Q: The target is a single-stranded DNA-binding protein from an unclassified Fusobacterium, with this sequence: MKLNNVNLIGRLTWDPEFNMSQSGSDYCKFSIAVNRPFKTDEADFIKCVAFGVKADIIKKYVHKGDRVGVSGRLQMGRYKIKDETRITYSVVVEAIELLSPKNKEIAQTNNDSWDDEDFPFL

The starting minibinder is: MLEELKEQYNEDPENGIAQISMIADDFGAEGKYEAAKEVQAIADEMVDMIYKNMSEEELEALLRRFVAILEAQ

Where do they meet?

A: Mostly on the target's strands, which offer aromatic Y27, F51 and Y79 among positively charged K29, K47, R73 and R86. The binder's second helix lies across them, while its third helix reaches target Y27 and a nearby loop. All structures here are models of the complex, and all binding outcomes are predictions from them, not measurements.

Q: What does N15S/S21A do to the starting design?

A: Predicted binding is stronger, and this variant becomes the current lead. On the second helix, S15 keeps asparagine's hydrogen bond to target R73 and adds one to target Q75. A21 gives up serine's hydrogen bonds to target K29, but binder D25 now rests against that lysine. Either mutation could be responsible.

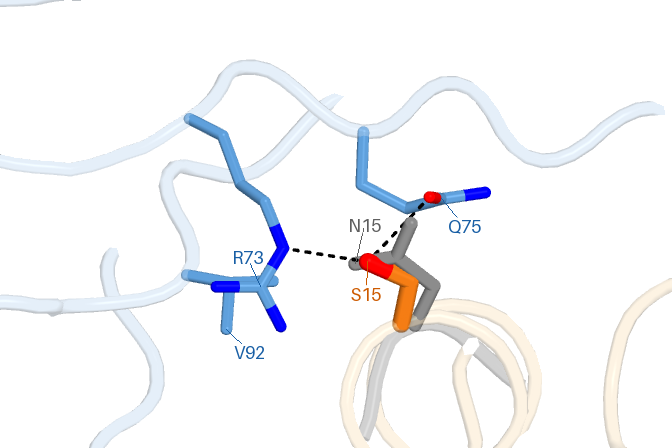
N15S near target R73, Q75 and V92, with the old side chain gray, the new one orange and target residues blue. Dashes in these pictures mark polar contacts in a single prediction; some don't hold up in repeat predictions, and the text doesn't count them.

Q: And A21V/M22L on top of that?

A: It is predicted to impair binding, so neither mutation is kept. V21 sits closer to target Y27 and K29 than alanine does. However, binder M22 spans target K29, K47, T88 and S90, whereas L22 reaches only K47 and S90. A branched side chain may cover this patch less well than flexible methionine.

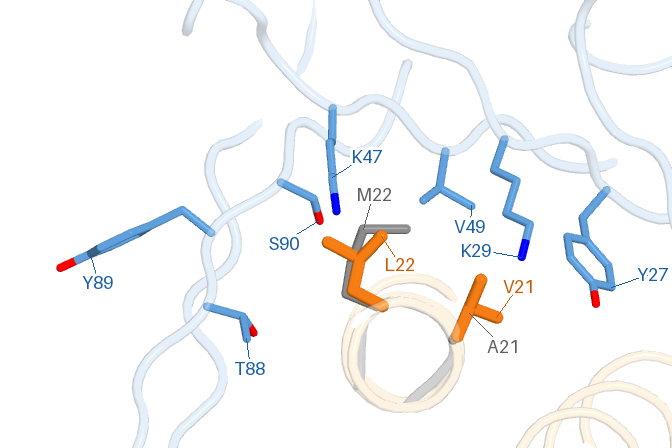
A21V and M22L with target Y27, K29, K47, T88 and S90.

Q: How does I17L/F27Y fare?

A: It gives a predicted loss and is dropped. L17 adds target Y27 to isoleucine's contact with F51. The binder's new tyrosine only grazes target I81, where phenylalanine sits snugly, and binder Q73 loses I81 too. Loosening that hydrophobic contact may matter, though leucine could share the blame.

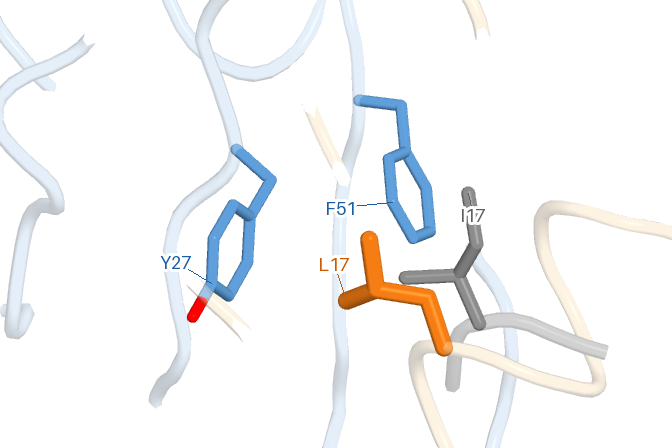
I17L beside target Y27 and F51.

Q: What about G16A/E45K/V47N?

A: Predicted binding improves, and all three mutations enter the current lead. On the third helix, N47 stays against target Y27 but lacks valine's contact with target S21, while binder I17 gains Y27. Positions 16 and 45 make no lasting target contact before or after. Alanine may steady the second helix, since it favors helices more than glycine does, but the contacts leave the gain largely unexplained.

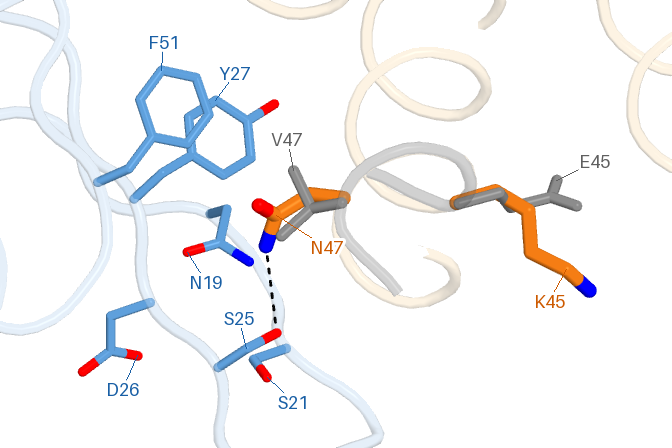
V47N and E45K with target S21, S25, Y27 and F51.

Q: What happens with E14Q/E30Q?

A: Predicted binding is about the same, so the glutamates stay. Q14 still touches target F51 but loses the salt bridge to R73. Q30 trades its salt bridge with target R86 for simple contact and a hydrogen bond to target Y79. Binder D26 pairs with R86 instead, which may compensate.

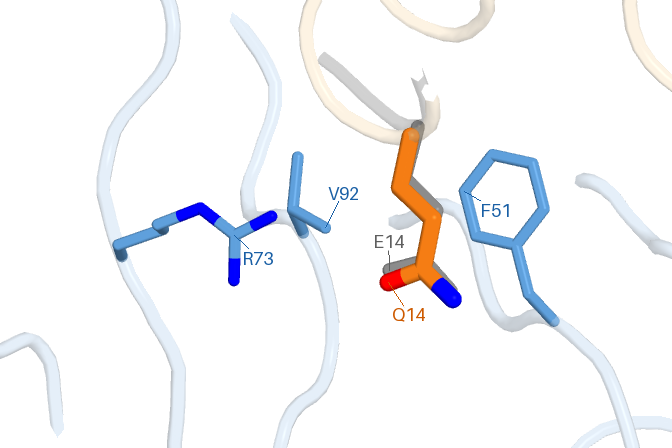
E14Q near target F51, R73 and V92.

Q: And D44Y/N47L, both on the third helix?

A: This is computed to be strongly unfavorable and is discarded. Y44 hydrogen-bonds to target D26 in place of aspartate's partner, target Y27, and binder Q40 also loses its bond to Y27. L47 spreads onto target S25, D26 and F51. Broader contact may be a poor exchange for polar bonds to the tyrosine.

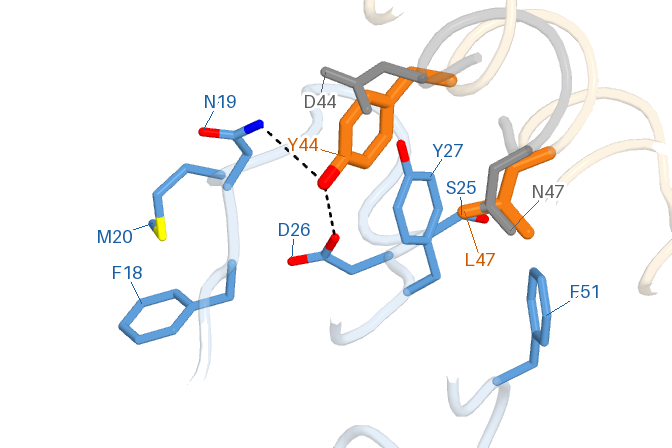
D44Y and N47L with target N19, S25, D26, Y27 and F51.

Q: What comes of D12N/D44S?

A: Predicted binding is weaker, leaving the current lead in place. Neutralizing D12, in the loop before the second helix, removes its salt bridge to target R73, and binder E14 loses its own. S44 hydrogen-bonds to target N19 but no longer to Y27. Both sites lose an acid, so their effects cannot be separated.

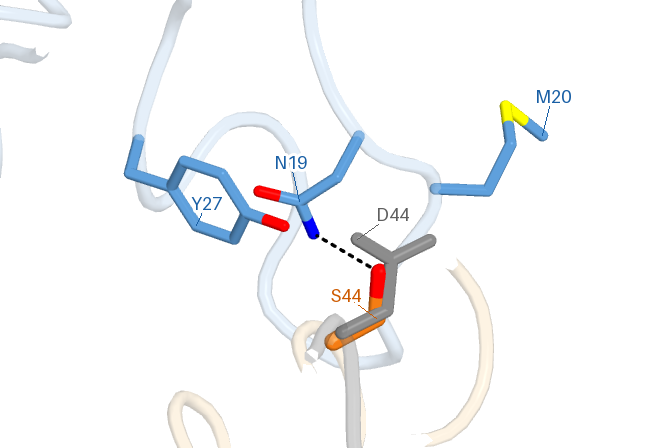
D44S near target N19, M20 and Y27.

Q: How about D12G/Q19M/A43E?

A: The variant is predicted to impair binding and is set aside. Glycine has no side chain to offer target R73, and binder E14 again loses that partner. M19 touches target G77 as glutamine does. E43 turns alanine's faint contact with target Y27 into a hydrogen bond, but binder I17 leaves that ring. Lost charge pairing at R73 is a plausible cost.

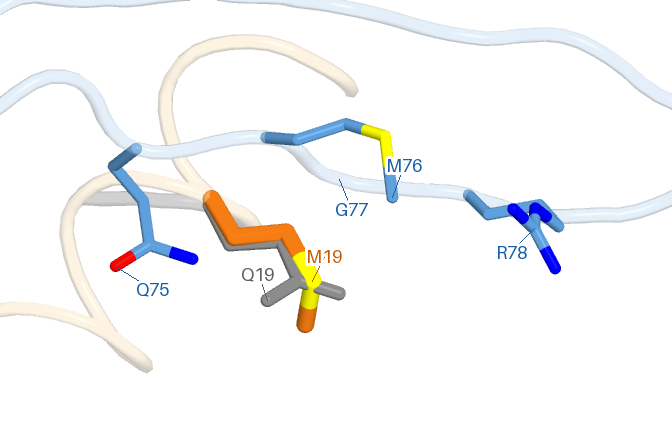
Q19M beside target Q75, M76, G77 and R78.

Q: What does I23D/E30M do?

A: It brings a predicted loss and is not kept. D23 stays against target Y79 and hydrogen-bonds to T88, but puts a charge where isoleucine offers a hydrophobic surface. M30 replaces the salt bridge to target R86 with contact against R86 and I81. Since E30Q also removes that charge without an overall penalty, position 23 is the likelier cause.

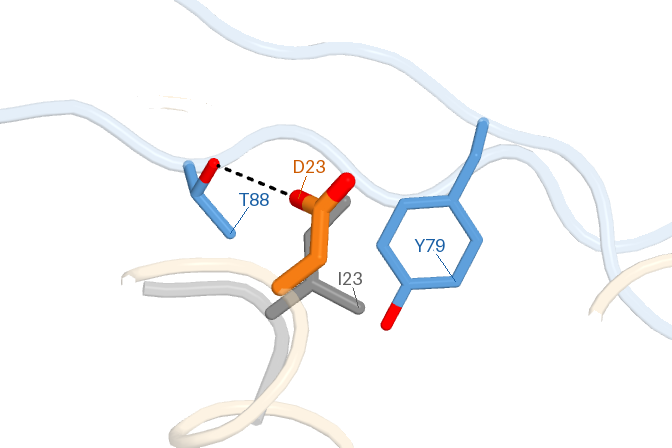
I23D with target Y79 and T88.

Q: And S15D/Q19N?

A: There is no clear predicted change, so the current lead stands. D15 swaps serine's hydrogen bonds to target R73 and Q75 for a salt bridge to R73. N19 keeps glutamine's contact with target G77 and hydrogen-bonds to Q75 and the backbone of M76 and G77. Polar groups must shed water to pair up, which may explain why new bonds yield so little.

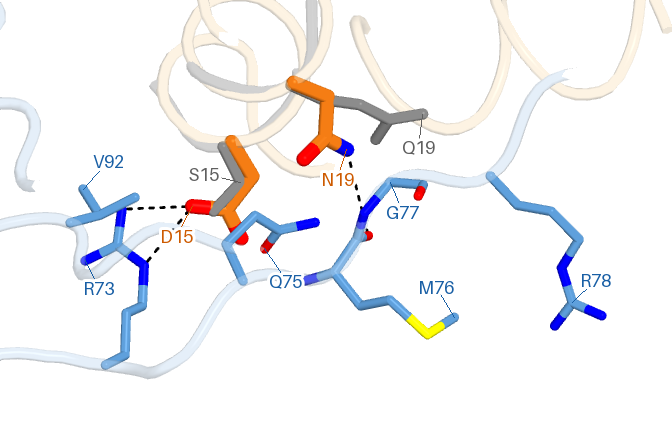
S15D and Q19N with target R73, Q75, M76 and G77.

Q: What is the effect of D12E/Y51N?

A: It is computed to be roughly neutral and is not adopted. E12 only brushes target R73, binder E14 loses its bridge there, and N51, in a binder loop, gives up tyrosine's contact with target S25. Those salt bridges thus look dispensable, although a negative charge at position 12 may still help, given the asparagine and glycine variants.

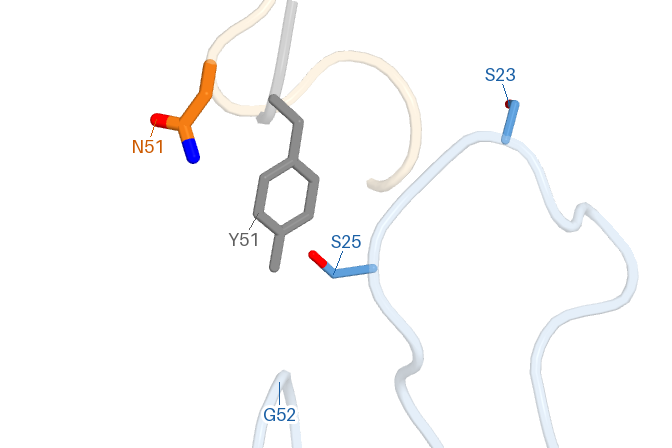
Y51N near target S23, S25 and G52.

Q: What about S15D/M22F?

A: Predicted binding weakens, and the variant is dropped. D15 again replaces serine's hydrogen bond to target R73 with a salt bridge. F22 gains target C48 and V49 but loses methionine's contact with T88, while binder A18 comes away from V49. Because S15D is tolerated alongside Q19N, the rigid ring is the likelier problem.

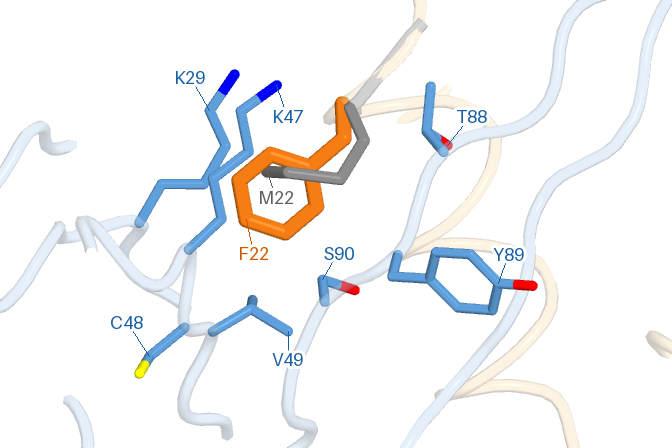
M22F among target K29, K47, C48, V49, T88 and S90.

Q: How does D26W/D44F turn out?

A: It gives a large predicted loss, so both aspartates stay. W26 lies against target I81 and R86, abandoning the hydrogen bond to Y79, and binder E30 loses its bridge to R86. F44 touches target F18, N19 and Y27 but cannot hydrogen-bond to the tyrosine. As with D44Y, aromatic bulk seems a poor substitute for a polar bond.

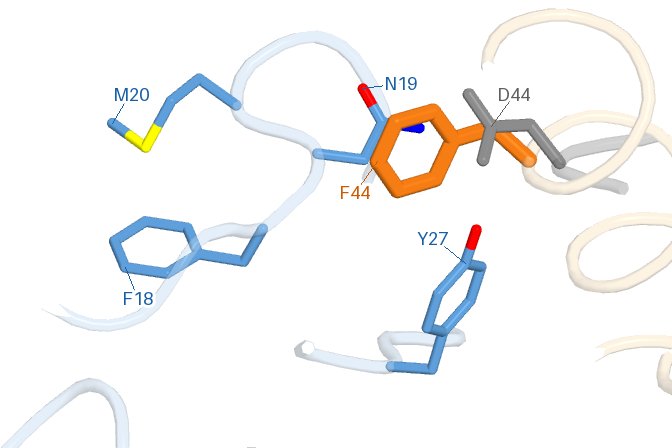
D44F with target F18, N19, M20 and Y27.

Q: And A18K/M22K/I23T?

A: Predicted binding is far weaker, and none of these is kept. The variant cannot be placed reliably on the target, so its contacts are unknown. In the current lead, these positions touch target V49, the patch around K29 and K47, and Y79, respectively. Making that hydrophobic face polar, with lysines near the target's own, probably undermines the interface.

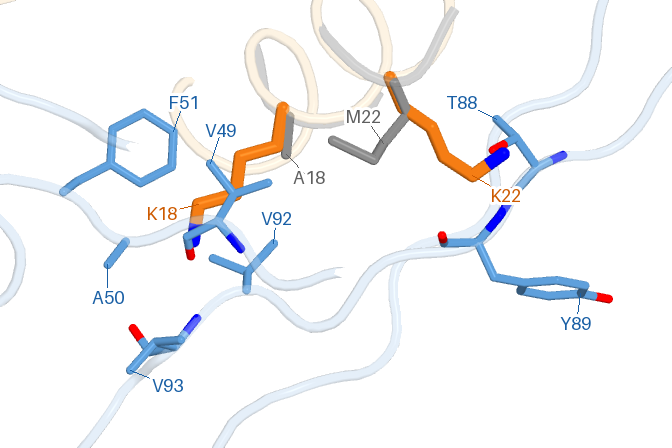
A18K and M22K laid onto the earlier design's pose, near target V49, F51, T88 and V92.

Q: What does I17L/N47A do?

A: It is computed to be highly unfavorable and is set aside. L17 still touches target Y27 and F51, and A47 still touches Y27. Binder M1 loses target Y79, but the contacts hardly explain so large a drop. Both variants containing I17L fare worse, as do both that replace N47, so either position could be sensitive.

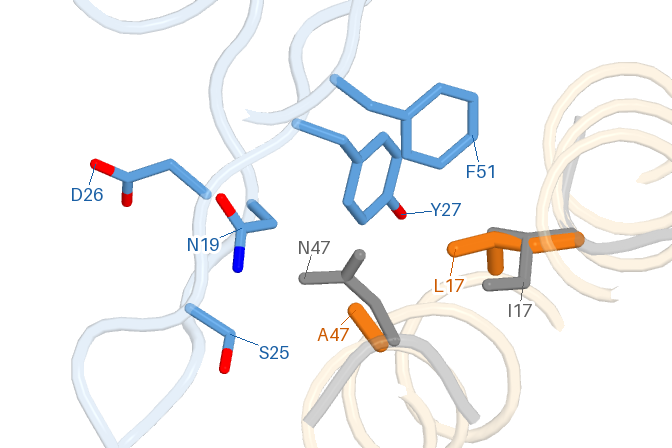
I17L and N47A with target S25, Y27 and F51.

Q: How about Q8N/I23V/L70A?

A: Predicted binding is essentially unchanged, and so is the current lead. N8, on the first helix, loses a faint contact with target Q75. V23 holds target Y79 as isoleucine does, while A70, on the fourth helix, only skims it. New contacts from binder M1, E4 and Q19 to target R78 may offset the trimming.

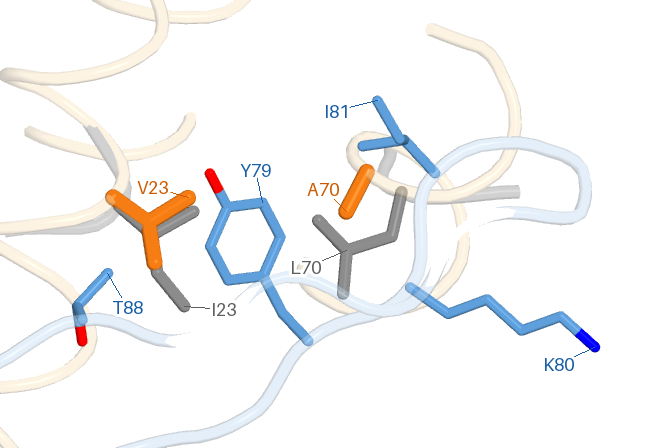
I23V and L70A near target Y79, K80, I81 and T88.

Q: And I23V/L70F?

A: This pair is predicted to impair binding and is not carried forward. V23 keeps target Y79. F70 extends leucine's contact from Y79 to target K80 and I81, but binder F27 and Q73 both lose I81. With I23V tolerated in the previous variant, the larger ring may be crowding out useful neighbors.

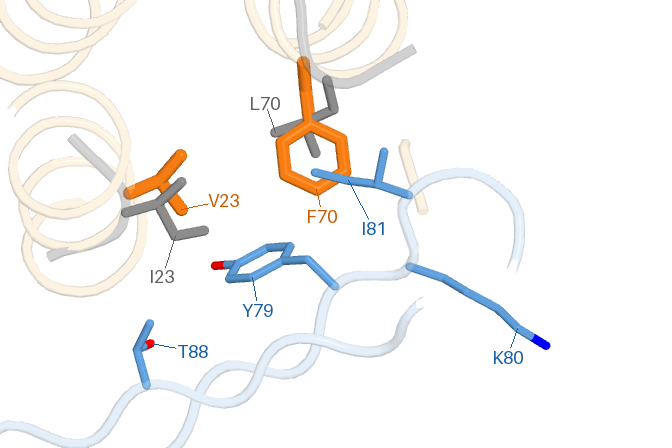
I23V and L70F near target Y79, K80, I81 and T88.

Q: What happens with E14D/M22Q?

A: The result is a predicted loss, so the current lead remains. D14 keeps target F51 but loses the bridge to R73. Q22 retains target K47 and T88 while losing K29 and S90. E14Q sheds the same bridge with no overall cost, and every variant replacing M22 fares worse, which points toward the methionine.

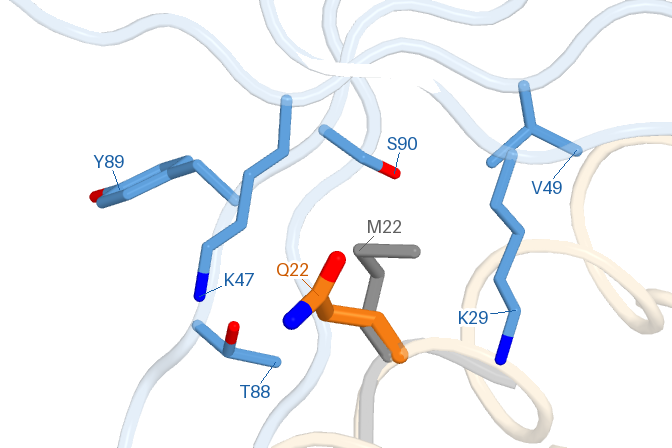
M22Q among target K29, K47, T88 and S90.

Q: What about Q40L/F66V?

A: It is predicted to improve binding, and both mutations join the current lead. L40, on the third helix, gives up glutamine's hydrogen bonds to target Y27 and K29 and only grazes them. Position 66, on the fourth helix, has no lasting target contact either way. Binder Q19 gains target Q75 and M76, and A21 settles against K29, while binder Y51 leaves target S25. The benefit may be indirect, through a better-seated second helix.

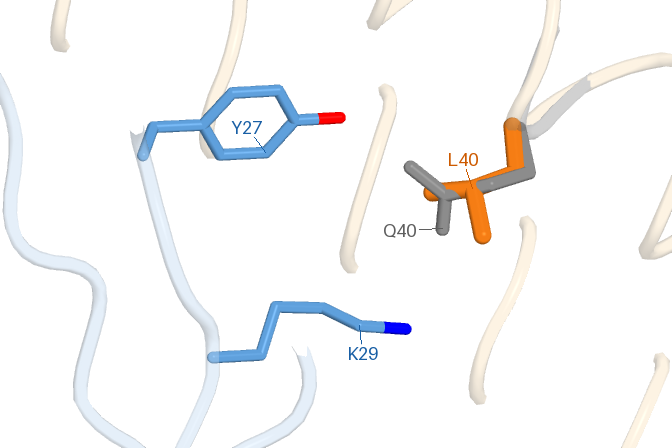
Q40L beside target Y27 and K29.

Q: Which design is best overall?

A: The one carrying N15S/G16A/S21A/Q40L/E45K/V47N/F66V, with a confidently modeled interface and much stronger predicted binding than the start: MLEELKEQYNEDPESAIAQIAMIADDFGAEGKYEAAKEVLAIADKMNDMIYKNMSEEELEALLRRVVAILEAQ

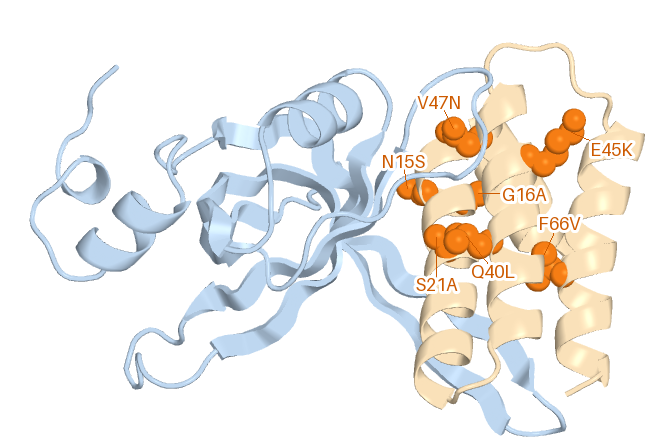
The final complex, with the target pale blue, the binder pale orange and side chains that differ from the start as orange spheres.

Q: What does this target want from a binder?

A: The predictions favor a hydrophobic helix face with closely fitting side chains: binder I17 against target Y27 and F51, small A18 against V49, flexible M22 across K29, K47, T88 and S90, isoleucine or valine at 23 against Y79, and F27 against I81. Small residues suit binder positions 15 and 21.

Around that face, they favor polar partners. Binder D25 pairs with target K29 and K47, and binder D26 hydrogen-bonds to Y79. Binder D44 bonds to target Y27, and N47 rests against that ring while bonding to the backbone of S25. An acid at binder position 12 seems useful near target R73, while the salt bridges from E14 and E30 look replaceable.

They disfavor replacing binder M22, D44 or N47, putting charges into the hydrophobic face, and adding aromatic bulk at binder positions 26, 44 or 70. Since every variant combines mutations, these preferences are inferences, but extra contact alone is no reliable route to stronger predicted binding.